Mutating a minibinder against a Eucalyptus phosphotransfer protein

The starting design was a helical minibinder of 72 residues, set against a largely helical surface of the histidine-containing phosphotransfer protein from Eucalyptus grandis. Binder helix 1 lay over target L58, L62, F79, F82 and M98. Helix 3 covered the hydrophobic patch around target F51, and helix 4 ran past target Q28 and L35 to the polar loop containing D37 and N40.

Target sequence: MDADLVQMQKKLADYQNALFKEGILDSQYLELHELQDESNPEFVVEVVYLFLADSEKLLDDLSGDLIGAPRIKNACIEFQKFCQEKNIRGCLRYLQQMKQEFDLVKSKLKALFALEQNVVAAGGLIPKMQPIDLID

Starting binder sequence: SFLILFFALAVASDEEIDEIIERLRSLLKSGEITIGMIYFVLFFQGDKLSERQRRFLFSMIKEKYEEEKRRR

A model of the two together, with the target as the first chain:
């Protein structure tokens, strides 16, 4: 195994561990990996990319409605009815927190998968995850 | 719609959560919502769910993924 590949694998493993330590990833991400097997070797990557694409669209559609975009307004009438009498300002703050969290996770996961692609392109194997940082 | 169900989880009782999950399962099977939207629920509302409820959502994801993979 050449030195560049070993260094790529170390960088990947260190980044994964940092994401768990920072709370960007948690046991739910590990549960997703537990479902991946030899029959479905791209399961995690494909599910996560679907999640990222769908989440971005959902959050953009909801933000447009809350800012007053007319096309989304009807889809959120039931949401507004649900939230109207409890806390509309709370729903807006919750949405802002969701977008901030999503944008951070999106950036980190894109970086993680880029490191994975570097290892695969060099002919290496993705290091097995070490969940020890989740057990305090 | 999906967003109504998603935000209903935030205020739902345990009994209501199971009902919402079954409605999400029905929508996933009909193709009205996607695998990515189910993981969205897990990502943003997972701490409201019991271990059993989270495992059920993950099983829904796996089942749908395998169904879609079999399509040519």
């Amino acid at each position: 195994m050449d030195a560049d590949l070993v260094q790529m694998q170390k960088k990947l493993a260190d980044y994964q561990n940092a994401l768990f330590k920072e709370g960007i990833l948690d046991s739910q991400y590990l549960e997703l990996h537990e479902l991946q097997d030899e029959s479905n070797p791209e399961f995690v990557v494909e599910v996560v990319y679907l999640f990222l694409a769908d989440s971005e669209k959902l959050l953009d559609d909801l933000s447009g409605d809350l800012i007053g975009a007319p096309r989304i307004k009807n889809a959120c009438i039931e949401f507004q009815k649900f939230c109207q009498e409890k806390n509309i300002r709370g729903c807006l703050r919750y949405l802002q927190q969701m977008k901030q969290e999503f944008d951070l996770v999106k950036s980190k996961l894109k970086a993680l998968f880029a490191l994975e692609q570097n290892v695969v392109a060099a002919g290496g194997l993705i290091p097995k995850m070490q969940p020890i940082d989740l057990i305090d | 719609s999906f967003l109504i169900l998603f935000f209903a989880l935030a205020v739902a009782s345990d009994e209501e959560i199971d009902e919402i999950i079954e409605r999400l399962r029905s929508l996933l099977k009909s193709g009205e919502i996607t695998i990515g939207m189910i993981y969205f629920v897990l990502f943003f509302q997972g701490d409201k769910l019991s271990e059993r409820q989270r495992r059920f959502l993950f099983s829904m994801i796996k089942e749908k993924y395998e169904e879609e993979k079999r399509r040519r």

All structures and changes in binding described here came from a computational model that judged predicted interfaces, and none was measured. Each variant was made from the best design so far and compared with it.

The first mutation was F6->Y in binder helix 1, where the phenylalanine rested against target M98. Predicted affinity increased, and this became the best design so far. Y6 kept the M98 contact while adding a hydroxyl to the ring, though the contacts in this model did not explain the gain.

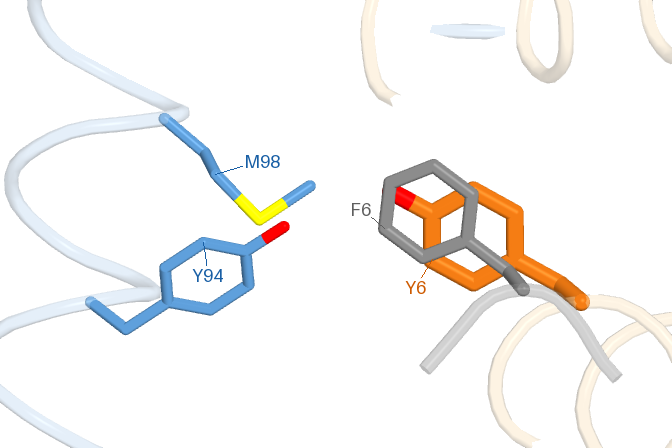
F6->Y near target Y94 and M98, with the old side chain in gray, the new one in orange and target residues in blue. Dashes in these pictures mark polar contacts in a single prediction; a bond that most other predictions lack is treated as absent in the text.

G46->P replaced a helix 3 glycine that only grazed target Q28. The variant was predicted to bind worse. Proline made no better contact, and binder F7 lost target F82. Proline lacks a backbone NH and may have strained the helix.

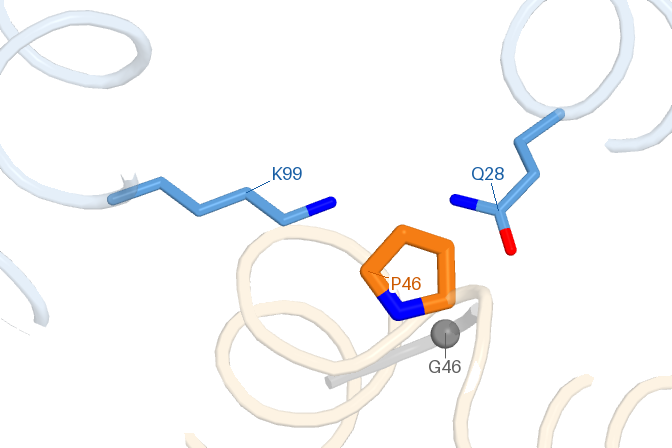
G46->P near target Q28 and K99, with the old binder laid onto the new pose.

In helix 4, binder K62 lay against target L35 and F43, hydrogen-bonded to the L35 backbone and formed a salt bridge with target D37. K62->I left predicted affinity about level and was not kept. Isoleucine retained only target F43, so the lysine's polar bonds apparently added little on balance, perhaps because water competes for them.

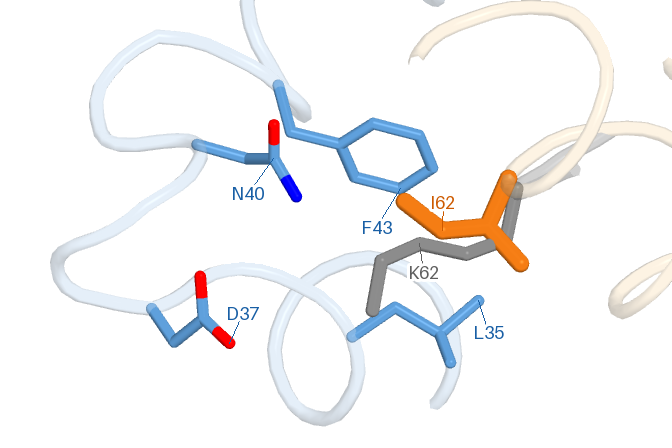
K62->I with target L35, D37, N40 and F43.

The next variant combined I4->V, at a residue touching target E78, with F44->V, at one touching target M98. It came out far behind in the prediction. V4 scarcely reached E78, while V44 still met M98. Losing the large ring could have loosened the packing, but this pair alone could not assign the blame.

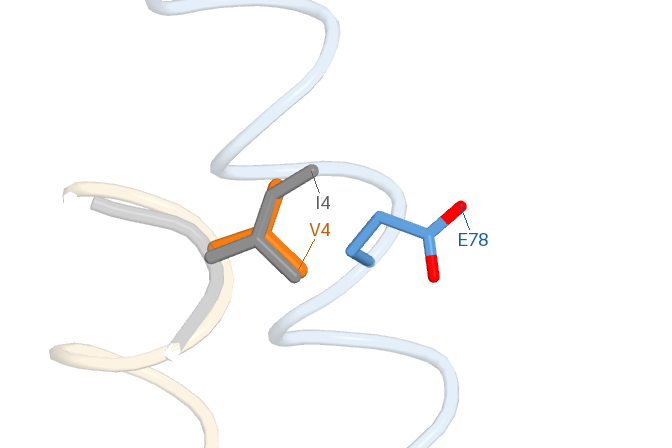
I4->V beside target E78.

Binder F43 in helix 3 sat against target F51, E101 and V105. With F43->Y, the modelled interaction got weaker. Tyrosine kept those neighbours and hydrogen-bonded to E101, but binder L3 lost target L58 and binder F7 lost target F82. The new bond may not have repaid the cost of fitting a hydroxyl into a mostly hydrophobic site.

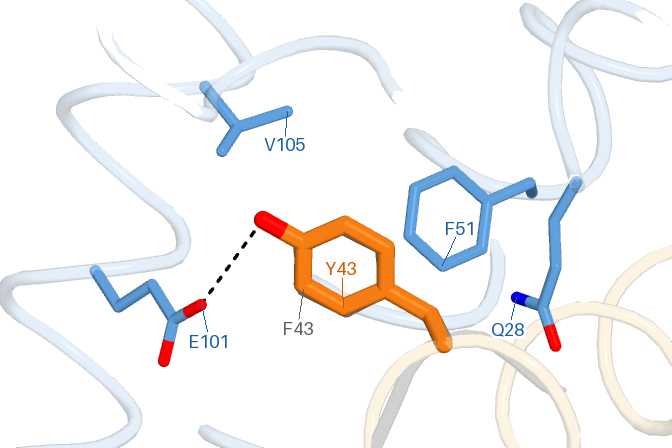
F43->Y with target Q28, F51, E101 and V105.

G36->W put the largest side chain on a helix 3 glycine lying just at the surface of target L50, F51 and D54. By the model, this variant was far less likely to bind. It could not be placed on the target with confidence, so no new contacts could be read. There was probably no room for the ring.

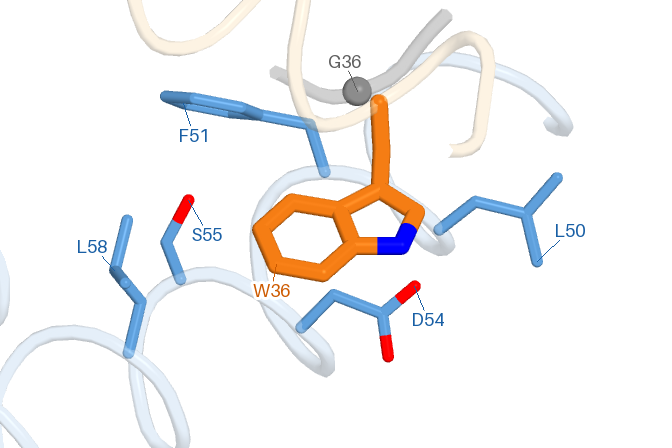
G36->W with target L50, F51, D54, S55 and L58.

At the same glycine, G36->K offered a flexible, positive side chain near target D54. Predicted affinity fell sharply, and the binder's placement was again uncertain. Such different residues faring alike suggested that glycine lets helix 3 approach the target closely.

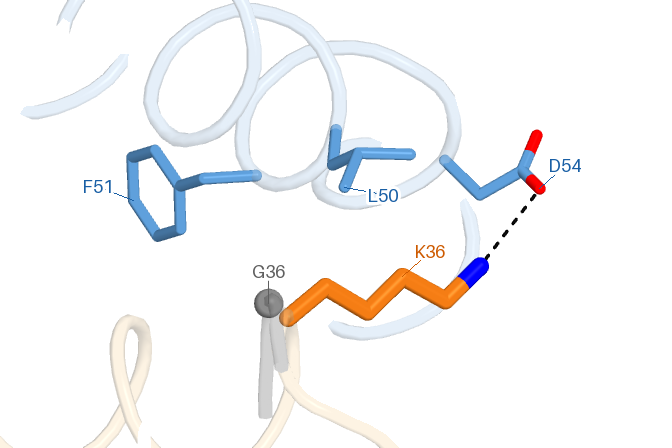
G36->K with target L50, F51 and D54.

I35->V and Y65->R were then made together. Binder I35 touched target V47 and L50, while binder Y65 lay against target N40, F43 and E46 and hydrogen-bonded to E46. The pair was predicted to bind worse. V35 kept only L50. R65 touched target F43 and V47 and formed a salt bridge with E46, but both it and binder E66 lost target N40. Either mutation could have contributed.

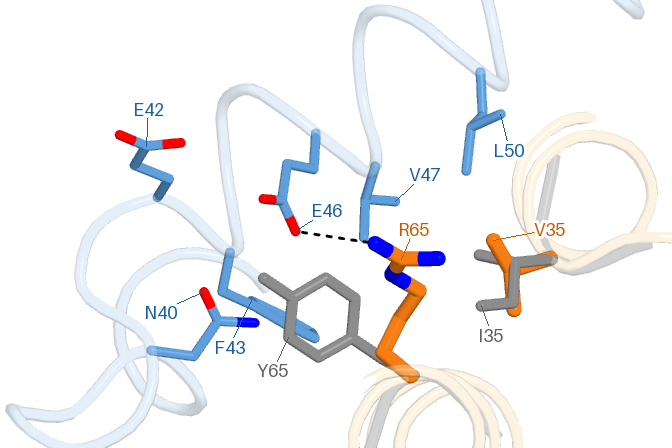
Y65->R and I35->V with target N40, E42, F43, E46, V47 and L50.

E51->R reversed the charge of a binder helix 4 residue that had no consistent contact with the target. The prediction hardly moved, and the mutation was not retained. Arginine found no lasting partner either, as would suit a position facing solvent.

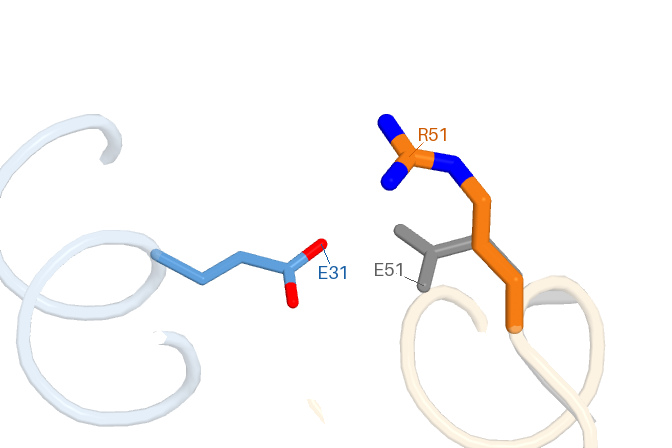
E51->R near target E31.

Y65->R was also tried alone, removing the ring that lay against target N40, F43 and E46. The modelled interaction got much weaker. Arginine kept target F43 and the salt bridge to E46 appeared again, but binder E66 once more lost its hydrogen bond to target N40. Charge pairing seemed a poor substitute for the ring's broad packing. This mutation could account for the earlier pair's decline, although the contacts left unclear why that decline was milder.

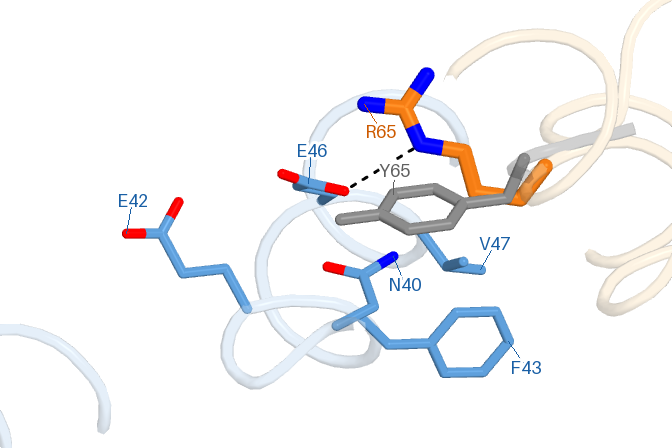
Y65->R with target N40, E42, F43, E46 and V47.

Another pair joined Y39->F, where the binder's tyrosine met target L32 and F51, with R54->Y, where its arginine leaned on target Q28. Predicted affinity decreased greatly. F39 kept both neighbours and Y54 added a hydrogen bond to Q28, while binder A8 lost target F82. These modest shifts did not explain the drop, and neither mutation was tested separately.

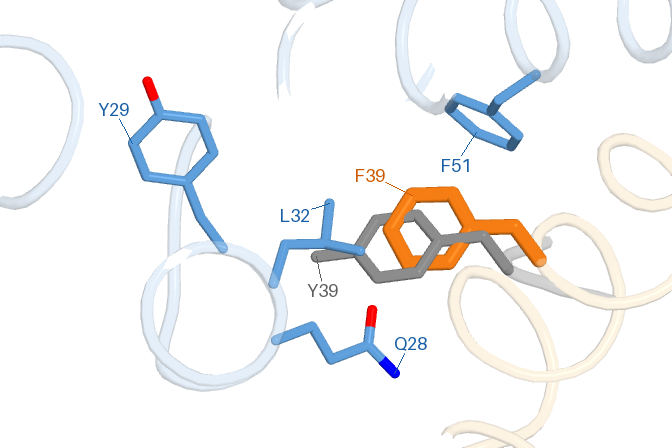
Y39->F with target Q28, Y29, L32 and F51.

Binder F40 in helix 3 nestled among target F51, S55, L58, L59 and M98. F40->T came out far behind in the prediction. Threonine touched F51 and hydrogen-bonded to S55 but reached none of the others, and binder L3 and M37 lost target L58. The small polar residue probably left a hydrophobic pocket unfilled.

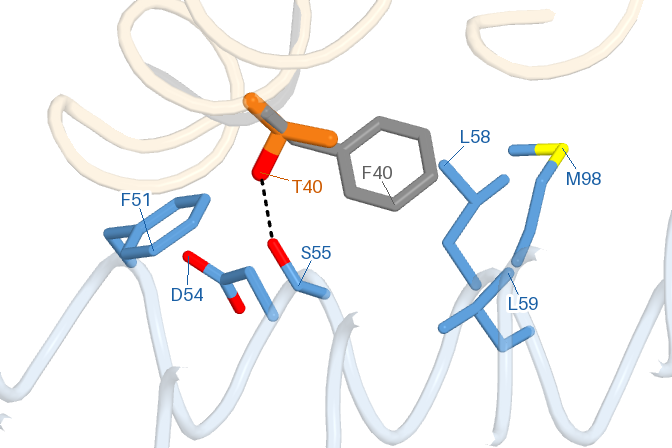
F40->T with target F51, D54, S55, L58, L59 and M98.

I4->A shortened the helix 1 side chain resting on target E78. This variant was predicted to bind better and became the best design so far, carrying Y6 with it. Alanine still touched E78, and binder A10 replaced A8 against target F82. A small, helix-favoring residue may have let helix 1 settle differently. Bulk was apparently unnecessary here, which cast suspicion on F44->V in the earlier pair.

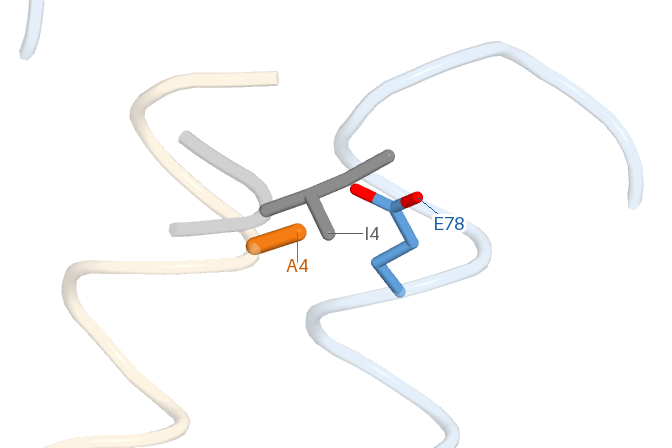
I4->A beside target E78.

Binder L3 contacted target L58, L62 and A75. L3->Y made no appreciable difference to predicted affinity, so leucine stayed. Tyrosine held the same neighbours and hydrogen-bonded to target D61, while binder Y6 lost target M98. The gain and loss may have cancelled.

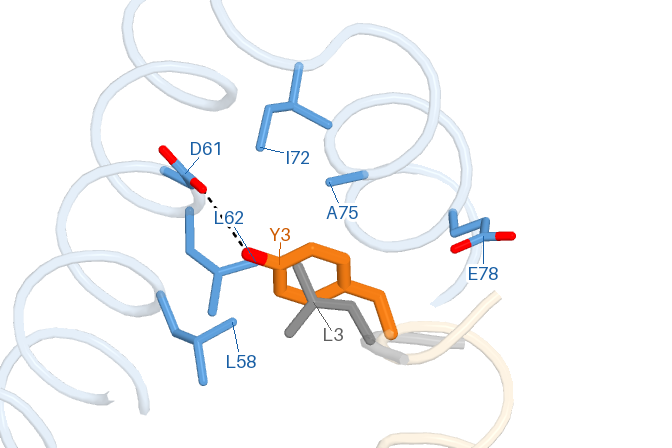
L3->Y with target L58, D61, L62, I72, A75 and E78.

A10->K and V11->A changed adjacent helix 1 residues, the alanine touching target F82 and the valine only brushing it. By the model, the variant was more likely to bind, and both mutations joined Y6 and A4 in the best design so far. K10 lay against target F82 and Y94, A11 had no regular contact, and binder R72 gained a salt bridge with target E46. Lysine's long carbon chain can cover aromatic rings while its charge stays in water, a plausible benefit, but the two mutations were not separated.

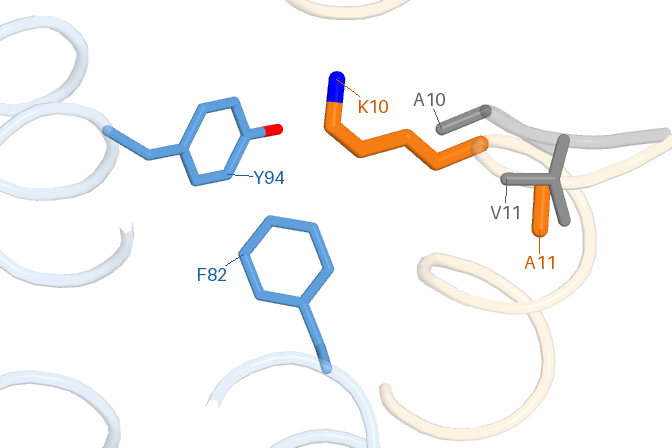
A10->K and V11->A with target F82 and Y94.

F44->I replaced the helix 3 ring that rested on target M98. The variant was predicted to bind far worse. Isoleucine still touched M98, but binder F40 no longer did, and binder I35 lost target L50. A hydrogen bond to target Y94 from binder Y6, present in the best design so far, gave way to one from K10. Together with the valine variant, this suggested that a smaller, branched side chain cannot support the surrounding packing as the ring does.

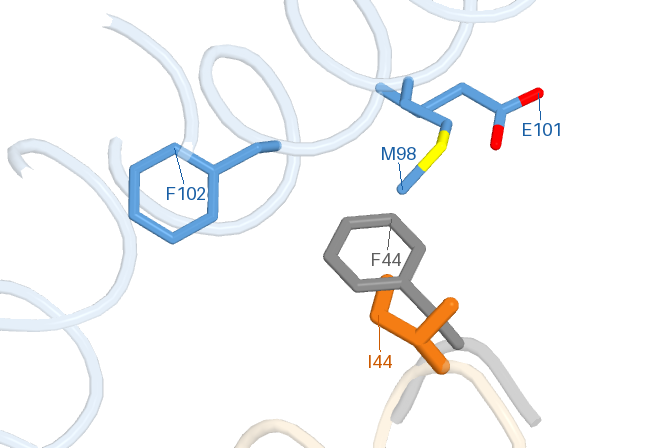
F44->I with target M98, E101 and F102.

Near the end of helix 4, binder K69 hydrogen-bonded to target N40 and the backbone of target S39. K69->R came out about even in the prediction and was not adopted. Arginine made the same bonds, so either long, basic donor seemed to suit this loop.

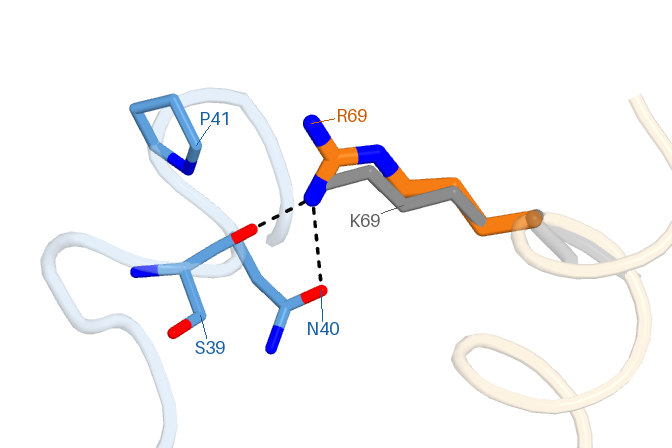
K69->R with target S39, N40 and P41.

G46->A added a methyl group to the binder glycine that skimmed target Q28. The modelled interaction was essentially unchanged, and glycine stayed. Alanine likewise only grazed Q28. Its tolerance suggested that the earlier trouble came from proline's backbone constraints rather than any need for glycine.

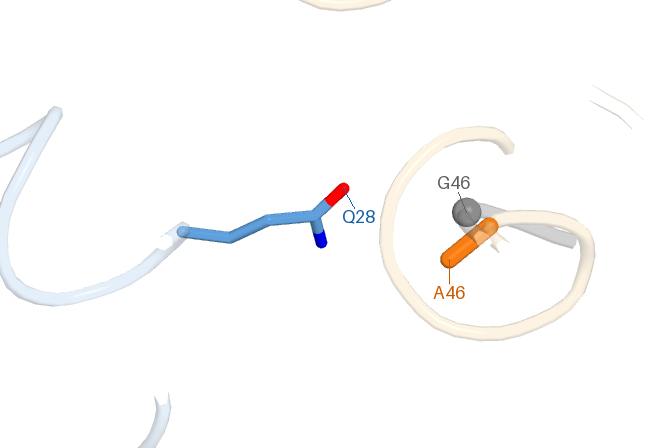
G46->A near target Q28.

F40->N put an amide in place of the binder ring surrounded by target F51, S55, L58, L59 and M98. Predicted affinity dropped steeply. Like threonine, asparagine kept only F51 and a hydrogen bond to S55. Binder L42 also lost target Q28, and binder Y6 lost its bond to target Y94. Again, a polar bond seemed unable to replace a filled pocket.

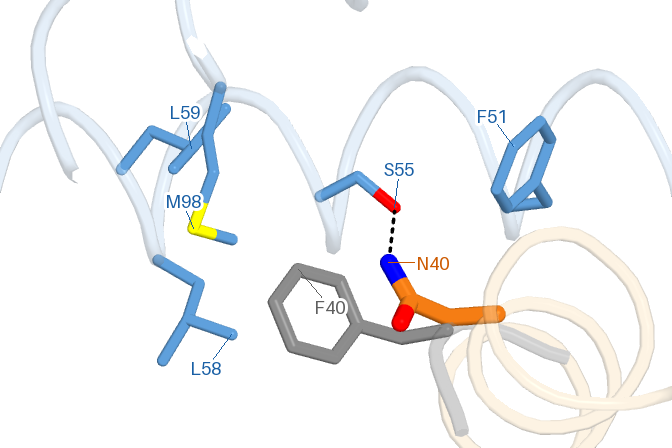
F40->N with target F51, S55, L58, L59 and M98.

The best design overall carried I4->A, F6->Y, A10->K and V11->A, all in helix 1. It was predicted to bind far better than the start, and its interface was modelled with confidence.

Final binder sequence: SFLALYFALKAASDEEIDEIIERLRSLLKSGEITIGMIYFVLFFQGDKLSERQRRFLFSMIKEKYEEEKRRR

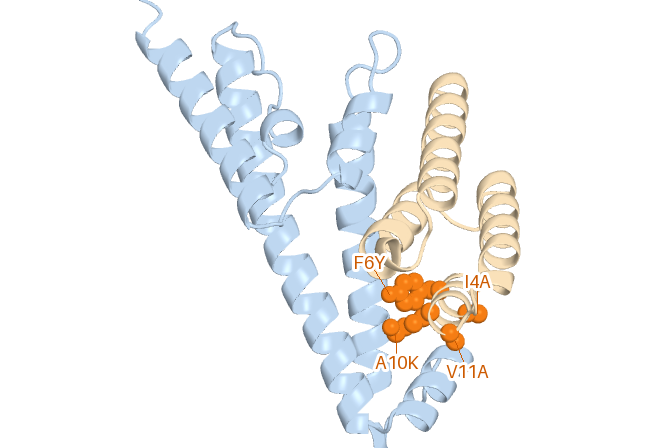
The final complex, with the target in pale blue, the binder in pale orange and the side chains that differ from the start as orange spheres.

For this target, the predictions favor an aromatic core on binder helix 3: F40 in the pocket between target F51, L58, L59 and M98, F43 against target F51 and V105, and F44 on target M98. They also favor glycine at binder position 36, where the surfaces nearly meet, and Y65 against target N40, F43 and E46. On helix 1 they favor a small residue at position 4, tyrosine at 6 near target Y94 and M98, and K10 together with A11 beside target F82. Binder F7 and F58 also make broad hydrophobic contacts in the model, though neither was mutated, and positions 3, 51, 62 and 69 tolerated the changes tried.

The predictions weigh against large side chains at binder position 36, small polar ones at 40, tyrosine at 43, branched aliphatic ones at 44, proline at 46, arginine at 65, and Y39->F combined with R54->Y. Above all, they favor keeping hydrophobic surfaces well covered over trading that cover for a new hydrogen bond or salt bridge.